# Designing a minibinder against a lipocalin-like protein from Undibacterium

The target is a lipocalin-like domain-containing protein from Undibacterium, and the sequence used here may be just one domain of it.

Target sequence: MRIALIYAAYFATISMLTLGDLSAQVLTQTNKDLGNGYRFQESKQINVSGRWHSDRSFKFLYFEKRHLCQCTEFSISPSGQYAVYQMTGSKEIASFRRDKNTVTVHSKLPLGKLKQVTWGKIEKNVELEIQTNSAGDETTLVKRRLKLP

The site spans several strands and nearby loops, and mixes aromatic, aliphatic and charged side chains. The binder is a helical miniprotein of 92 residues.

Starting binder: NRVTEEDLELLRKYIRKYQRKYDRVKPEDPDSREFKRQLRSLIRQQRAIYRKYKRNPSLDPREFDREIKRIADKLDDYQAEYIRKKFDKALQ

This is the structural model for those sequences.
């Protein structure tokens, strides 16, 4: 019952959901229309926090009915023609082109966490800031310019 | 360096929490039934770990932790897939 109520709240910016016992296991969901056909959906899973497990947030980006990613980070170009995102798990960075309905994985980028996406005036031109680890524990921001296909 | 009774009792607490999650998922569609099968498998693995270290507490406690953490990682993967499938259906 309580979980079923969570799934009914897809049109609200944020839907308040009732949490049960200790609330450690209750799903909390949000659904946000980003415009231009894009949708962000997030489910927060409260687990037994402690020695072996922690709470998790599962974040998904869609274009219309198409699942683009479970993502750590994403950005949508001002017109909506392009999306750039980083996938959870693999940490691969990809782009989606709306008019061709195509995804391109950008495999020649430095390994790291995508921190910022800056769109050019011509939206095919994008600058990525990627946080990398360097020797000695210090992190470094690396900038890379891409021309999206 | 031993797996303590406190460590084993903590694992039983986790087993009870996973069991509660299993009980709360209704088997109303194939995706929910699959997630329940996955949860049941994880619970069986937790109980196997419990028996293993209960019978031989001198086994390496670092490996005890790693075995349990791998189960937690599998739960994260199973939850992500289950949640994704629910979102996919909601958009149809």
């Amino acid at each position: 019952m309580r979980i079923a109520l969570i799934y009914a709240a897809y049109f609200a910016t944020i839907s308040m959901l009732t949490l049960g016992d200790l609330s450690a296991q209750v799903l909390t969901q949000t659904n946000k229309d980003l415009g231009n056909g894009y949708r962000f959906q997030e489910s927060k899973q409260i687990n037994v926090s402690g020695r072996w497990h922690s709470d998790r947030s599962f974040k998904f980006l869609y274009f219309e009915k198409r699942h683009l990613c479970q993502c750590t980070e994403f950005s949508i170009s001002p017109s909506g023609q392009y999306a750039v995102y980083q996938m959870t798990g693999s940490k691969e960075i990809a782009s989606f082109r709306r008019d061709k309905n195509t995804v391109t994985v950008h495999s020649k980028l430095p390994l790291g966490k995508l921190k910022q996406v800056t769109w050019g005036k011509i939206e095919k031109n994008v600058e990525l800031e990627i946080q990398t680890n360097s020797a000695g524990d210090e992190t470094t921001l690396v900038k890379r310019r891409l021309k999206l296909p | 360096n031993r797996v303590t009774e406190e460590d084993l009792e903590l694992l039983r607490k986790y087993i009870r929490k996973y069991q509660r999650k299993y009980d709360r998922v209704k088997p109303e569609d194939p995706d929910s039934r699959e997630f329940k099968r996955q949860l049941r498998s994880l619970i069986r693995q937790q109980r196997a770990i419990y028996r293993k270290y209960k019978r031989n507490p001198s086994l390496d406690p670092r490996e005890f932790d790693r075995e349990i953490k791998r189960i937690a990682d599998k739960l994260d993967d199973y939850q992500a897939e289950y949640i994704r499938k629910k979102f996919d259906k909601a958009l149809q």

In the starting model, the binder's helices 1 and 3 meet around the target's loop residues Arg51, Trp52 and His53. Helix 3 then runs across the target's strands, past Phe58, Phe60 and Tyr62. Every structure and outcome here is a computed prediction, and none has been checked by experiment.

## 1. R24A and I83T

R24A with I83T may render the binder far less potent at binding the target than the running best, here the starting design. Binder Arg24, in helix 1, loses its salt bridge to target Asp21. In helix 3, Ile83 rests on the target's Ser43, Gln45, Phe58 and Phe60, whereas the smaller threonine only grazes target Ser15 as the pose shifts. Either loss could be responsible.

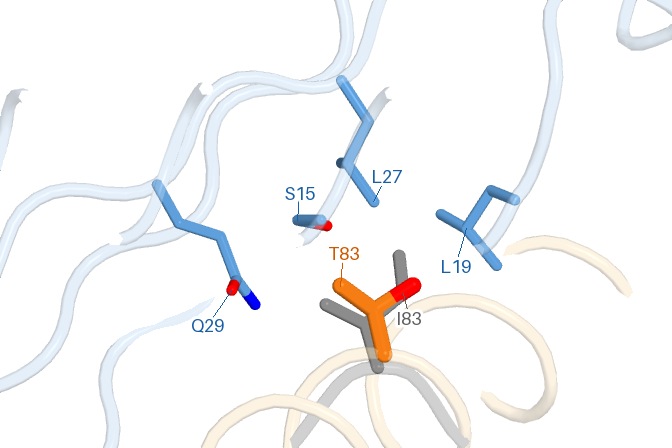
I83T near target Ser15, Leu19, Leu27 and Gln29, with the old binder laid onto the new pose (old side chain gray, new one orange, target residues blue). The close-ups each come from a single predicted structure, whose polar contacts are dashed; a bond that most other predictions lack is treated as absent in the text.

## 2. Y14V and A72N

Taken together, Y14V and A72N appear in the model to strongly disfavor binding. Binder Tyr14 hydrogen-bonds to the target backbone at Val48 and Trp52 and lies against His53. Valine keeps some packing, but its side chain cannot hydrogen-bond. Binder residue 72 also leaves target His53 and the pose moves, so a weaker hold on this loop is a plausible cause.

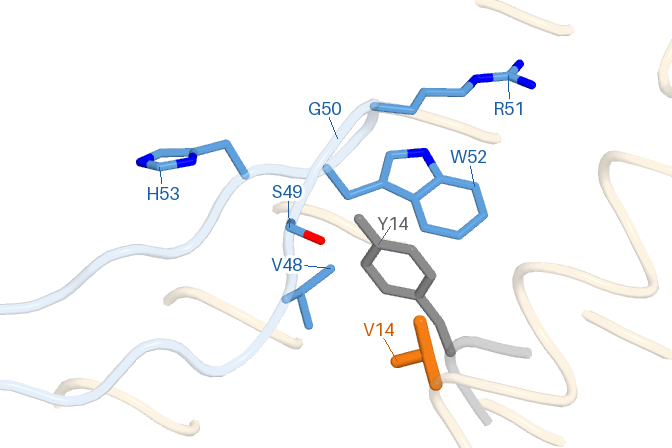
Y14V beside the target loop from Val48 to His53.

## 3. D7Y and D88L

D7Y plus D88L is predicted to greatly destabilize the complex, and no reliable pose emerges. At opposite ends of the interface, binder Asp7 pairs with target Arg51 and binder Asp88 hydrogen-bonds to target Tyr62. Tyrosine lacks the charge for the first role, and leucine lacks the polar atoms for the second.

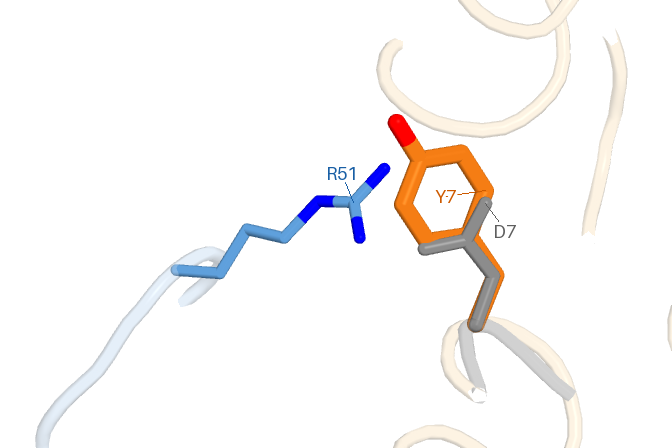
D7Y near target Arg51, with the variant laid onto the earlier design's pose.

## 4. I68V, E81D and I83L

With I68V, E81D and I83L, predicted target engagement is comparable to the running best, which stays in place. Binder Val68 still touches target Trp52, and residue 81 has no lasting contact in either form. Binder Leu83 keeps the target's Phe58 and Phe60, though not Ser43 or Gln45. These conservative swaps seem to preserve the main hydrophobic contacts.

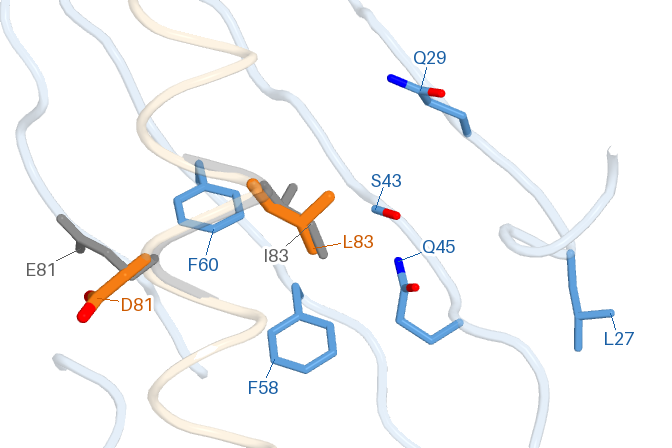
I83L and E81D, with target Leu27, Gln29, Ser43, Gln45, Phe58 and Phe60.

## 5. R20A, I83M and K86M

With R20A, I83M and K86M, predicted binding goes down. Alanine removes binder Arg20's salt bridge to target Asp21. In a shifted pose, binder Met83 leaves the strand phenylalanines for the target's Tyr10, Thr13, Leu17 and Leu27, while Met86 just brushes target Thr13. The new nonpolar contacts apparently do not repay what is lost.

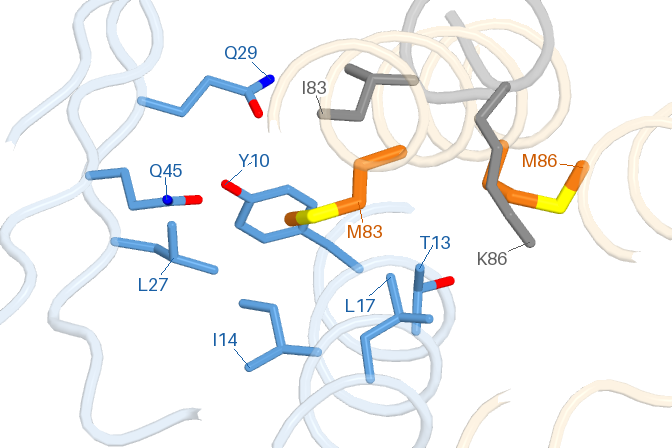
I83M and K86M, with target Tyr10, Thr13, Leu17 and Leu27.

## 6. D65Y and A80I

D65Y with A80I may make the binder much less potent, and the model cannot place it with confidence. Binder Asp65 both pairs with target Arg51 and hydrogen-bonds to Trp52, and tyrosine cannot replace its charge. Binder Ala80 sits against target Phe58, where a branched isoleucine may not fit.

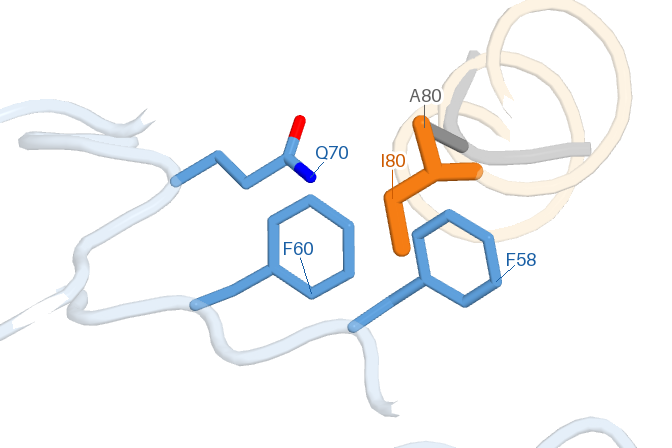
A80I near target Phe58, Phe60 and Gln70, with the variant laid onto the earlier design's pose.

## 7. Y14E and E81D

Together, Y14E and E81D appear in the model to favor binding, and this variant becomes the running best. Binder Glu14 gives up the tyrosine's backbone hydrogen bonds, but still packs against target Trp52 and now hydrogen-bonds to His53. Binder Asp81 only skims the target's Phe60, His67 and Gln70.

The pose adjusts, bringing binder Ala72 onto target Trp52 and binder Asp76 to target Asn47. E81D also occurs in the neutral variant 4, which points toward Glu14 without proving it responsible.

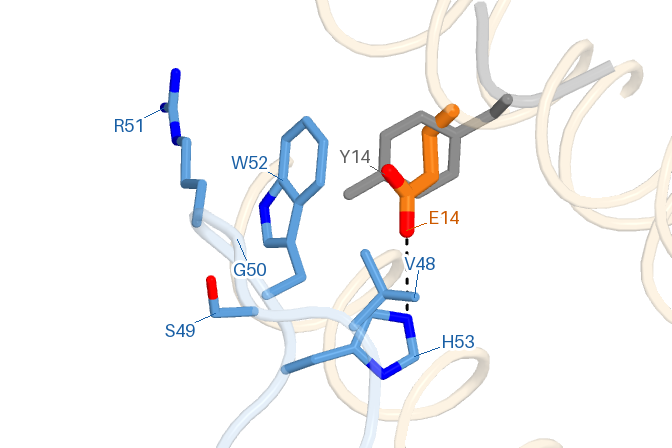
Y14E beside target Val48, Arg51, Trp52 and His53.

## 8. I83T and F87L

I83T plus F87L is predicted to stabilize the complex, and both swaps are carried into the running best. In the pose inherited from variant 7, binder Ile83 touches target Leu22 and binder Phe87 touches target Ala12. Thr83 now makes only light contacts, while Leu87 settles against target Leu19, a natural aliphatic partner. Binder Lys17 also gains a hydrogen bond to the backbone of target Ser49.

I83T is part of the much poorer variant 1 too, so its effect may depend on the pose and accompanying swaps.

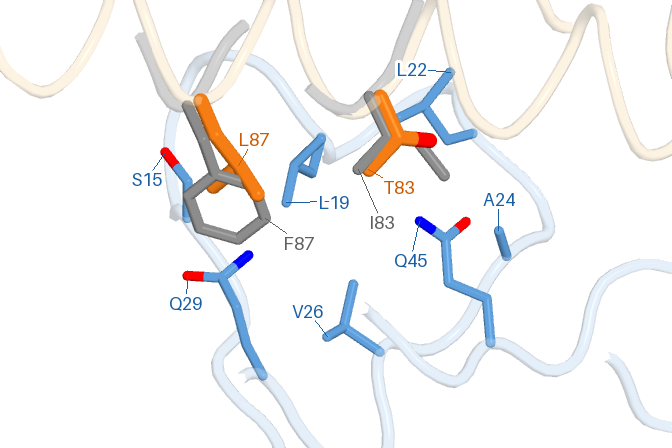
I83T and F87L, with target Leu19, Leu22, Ala24, Val26 and Gln45.

## 9. D31A, I68V and L87Q

Under D31A, I68V and L87Q, modelled engagement stays close to the running best, so none is kept. Binder residue 31, in helix 2, makes no lasting target contact, and Val68 remains on target Trp52. Binder Gln87 trades packing on target Leu19 for a hydrogen bond to Gln29, perhaps an even exchange.

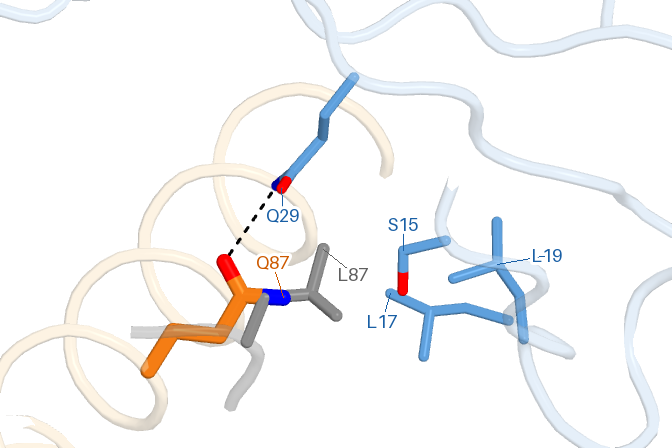
L87Q near target Leu17, Leu19 and Gln29.

## 10. I68V and T83L

With I68V and T83L, computed binding drops. Binder Val68 holds on to target Trp52, and Leu83 reaches the target's Leu17 and Leu27. However, the pose shifts, breaking the links from binder Lys17 to target Ser49 and from binder Asp73 to target Arg56. Since I68V appears in neutral variants, the larger residue at 83 is the likelier cause.

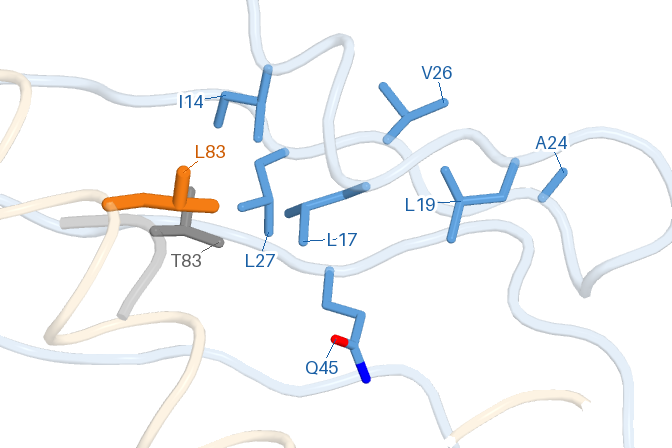
T83L near target Leu17, Leu19, Val26 and Leu27.

## 11. T83L and L87Q

T83L with L87Q may leave the binder about as potent as the running best, which is retained. This time binder Leu83 only brushes target Val26, and Gln87 again hydrogen-bonds to target Gln29. Binder Arg20 gains a salt bridge to target Asp21, while binder Lys17 loses its bond to target Ser49. Leucine at 83 therefore seems tolerable in some settings.

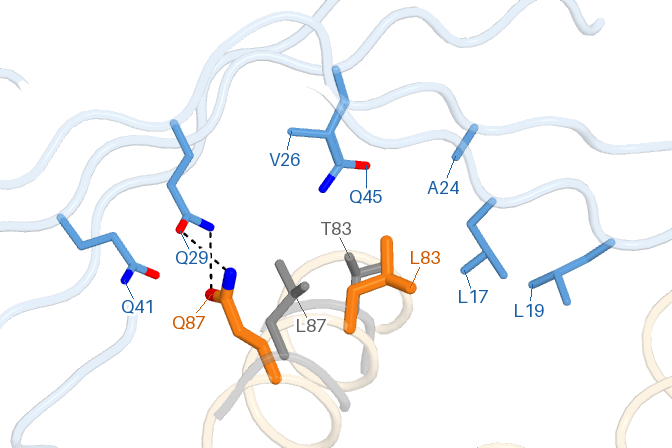
T83L and L87Q, with target Leu19, Val26 and Gln29.

## 12. A80F and K86H

As a pair, A80F and K86H appear in the model to disfavor binding heavily, leaving no trustworthy pose. Binder Ala80 lies against target Phe58, and Lys86 against target Leu19. As with isoleucine in variant 6, a bulky residue at 80 may hold helix 3 off the strands, though neither swap is tested alone.

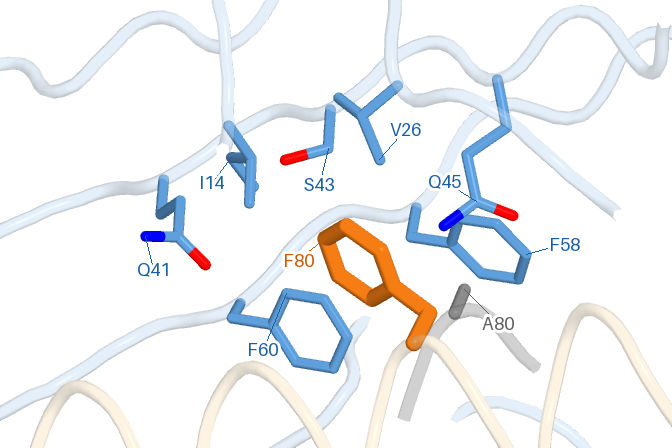
A80F near target Gln45, Phe58 and Phe60.

## 13. K69W, D76E and D88E

K69W, D76E and D88E are predicted to severely destabilize the complex, with no dependable pose. Binder Lys69 flanks target Trp52, Asp76 hydrogen-bonds to the target's Asn47 and His53, and Asp88 bonds to target Tyr62. Glutamate keeps the charge but reaches farther, which could spoil these bonds, and tryptophan could crowd the loop.

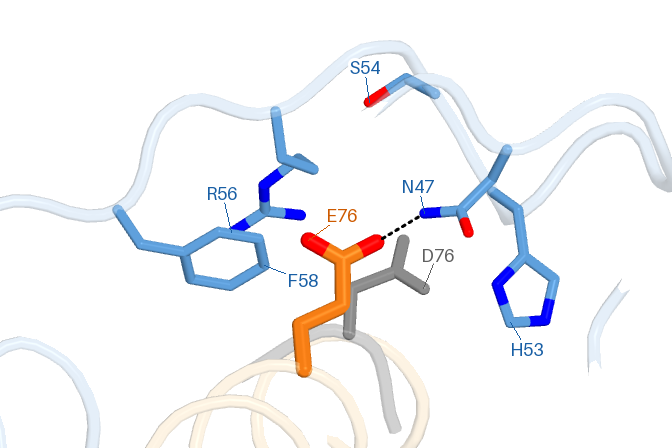
D76E near target Asn47, His53, Arg56 and Phe58.

## 14. E14T and Y82V

With E14T and Y82V, predicted engagement falls far below the running best, and the binder's placement becomes uncertain. Threonine may be too short to reach target His53 as binder Glu14 does, echoing valine in variant 2. Shrinking binder Tyr82 may also cost its contact with target Leu22.

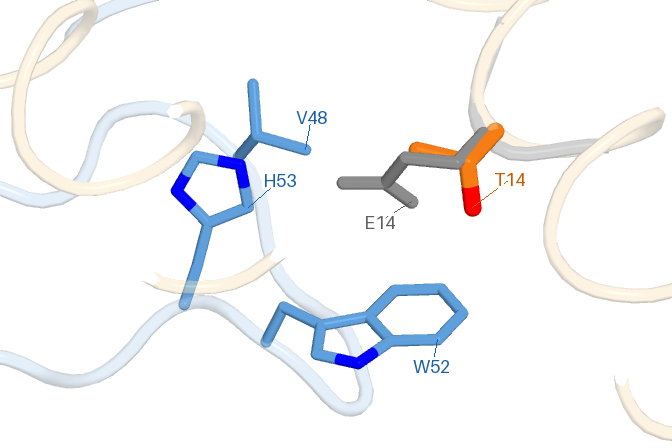
E14T near target Val48, Trp52 and His53, with the variant laid onto the earlier design's pose.

## 15. R24K and D81S

With R24K and D81S, modelled binding goes down. Both binder positions touch the target only lightly before and after, 24 near target Asp21 and 81 near target Gln70, so their own contacts do not explain the result. The pose shifts, and binder Leu10, Lys17 and Tyr18 lose contacts with the target's Arg51, Ser49 and His53, respectively.

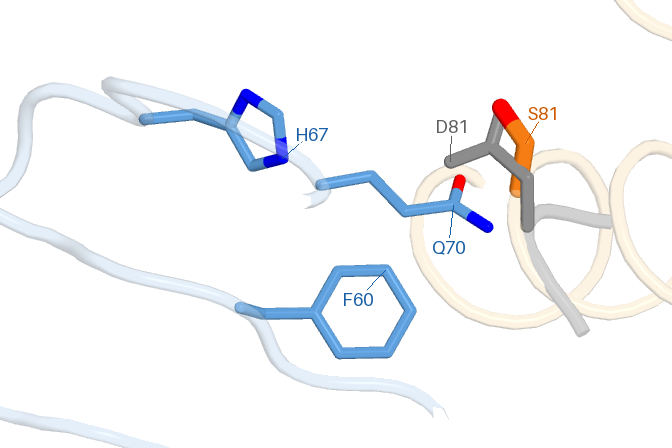
D81S near target Phe60, His67 and Gln70.

## 16. T83E, R84W and K86W

T83E, R84W and K86W may render the binder far less potent. Binder Trp84 still lies on the target's Phe60 and His67, but loses the arginine's hydrogen bond to His67 and its contact with Tyr62. Binder Glu83 and Trp86 merely graze target Met16. The pose moves and binder Tyr18 leaves target His53, suggesting that the added bulk and charge unsettle distant contacts too.

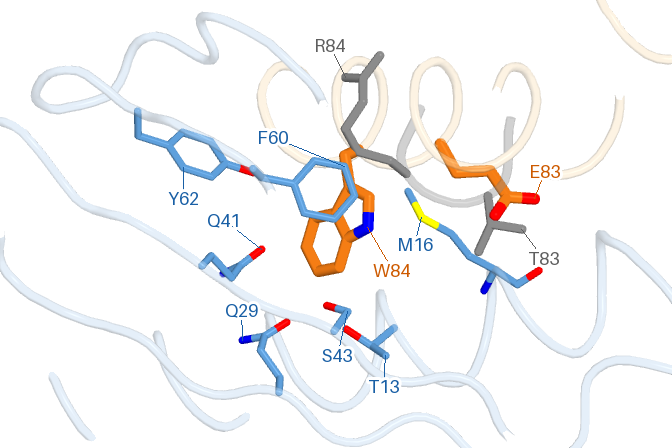
R84W and T83E, with target Met16, Phe60 and Tyr62.

## 17. K26P, I68V and Q79N

In combination, K26P, I68V and Q79N appear in the model to favor binding, giving a new running best. Binder Pro26, in a loop, loses the lysine's backbone hydrogen bond to target Asp21, and Val68 stays on target Trp52. Binder Asn79 withdraws from the target's Ala24 and Asn47 and only skims Gln25 and Leu27.

The gain may come from the altered pose, in which binder Phe64 meets target Trp52, Asp76 bonds to target Gln45, and Thr83 rests on target Leu27. Similar contacts arise in the poorer variant 10, however, so they are not a full explanation.

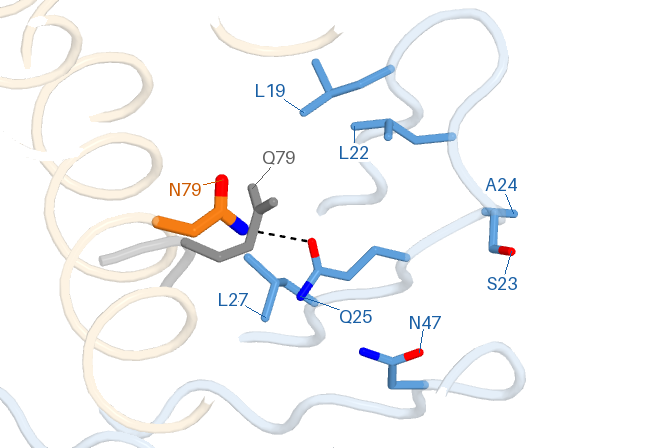
Q79N near target Ala24, Gln25, Leu27 and Asn47.

## 18. R20H and Q92E

R20H plus Q92E is predicted to leave the complex essentially unchanged, and neither swap is adopted. Binder His20 keeps only a faint contact with target Asp21 in place of the arginine's salt bridge, suggesting that this bridge is dispensable here. The binder's terminal residue 92 has no lasting target contact either way.

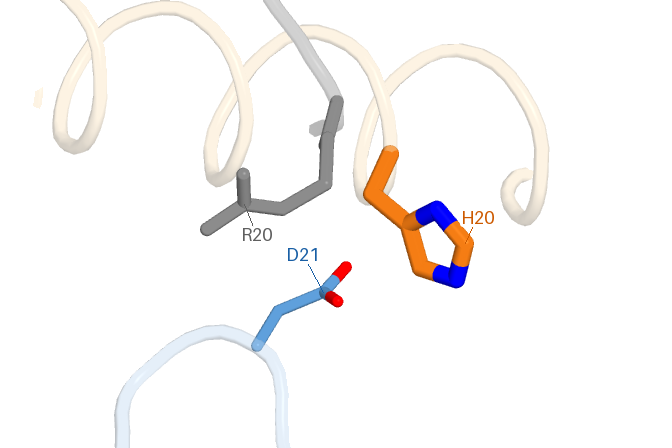
R20H beside target Asp21.

## The best design and what the target wants

Variant 17 is the best overall, carrying Y14E, K26P, I68V, Q79N, E81D, I83T and F87L. It is predicted to bind far better than the starting design, with a confidently modelled interface.

Final binder: NRVTEEDLELLRKEIRKYQRKYDRVPPEDPDSREFKRQLRSLIRQQRAIYRKYKRNPSLDPREFDREVKRIADKLDDYNADYTRKKLDKALQ

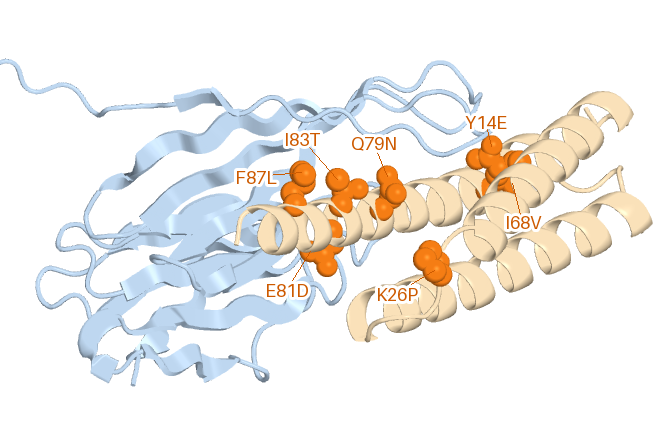
The whole final complex, with the target pale blue, the binder pale orange and the side chains that differ from the start as orange spheres.

The predictions favor a binder that surrounds target Trp52 with nonpolar surface, supplied by Leu10, Phe64, Val68, Ala72 and the carbon chains of Glu14 and Lys69. Next to it, target His53 takes hydrogen bonds from binder Glu14, Tyr18 and Asp76. Position 14 seems to need a long side chain capable of hydrogen bonding.

Acidic residues suit the target's arginines, with binder Asp7 and Asp65 facing Arg51, and Asp73 and Asp77 facing Arg56. Along the strands, the models favor a small binder Ala80 over target Phe58, Arg84 against the target's Phe60, Tyr62 and His67, and Asp88 bonded to target Tyr62. Binder position 83 depends on context, while 68 accepts isoleucine or valine and 87 accepts leucine or glutamine.

The predictions argue against bulk at binder position 80, short branched residues at 14, added tryptophans along helix 3, and replacing the aspartates at 7, 65, 76 or 88. Because every variant combines swaps, these preferences are inferences rather than isolated effects.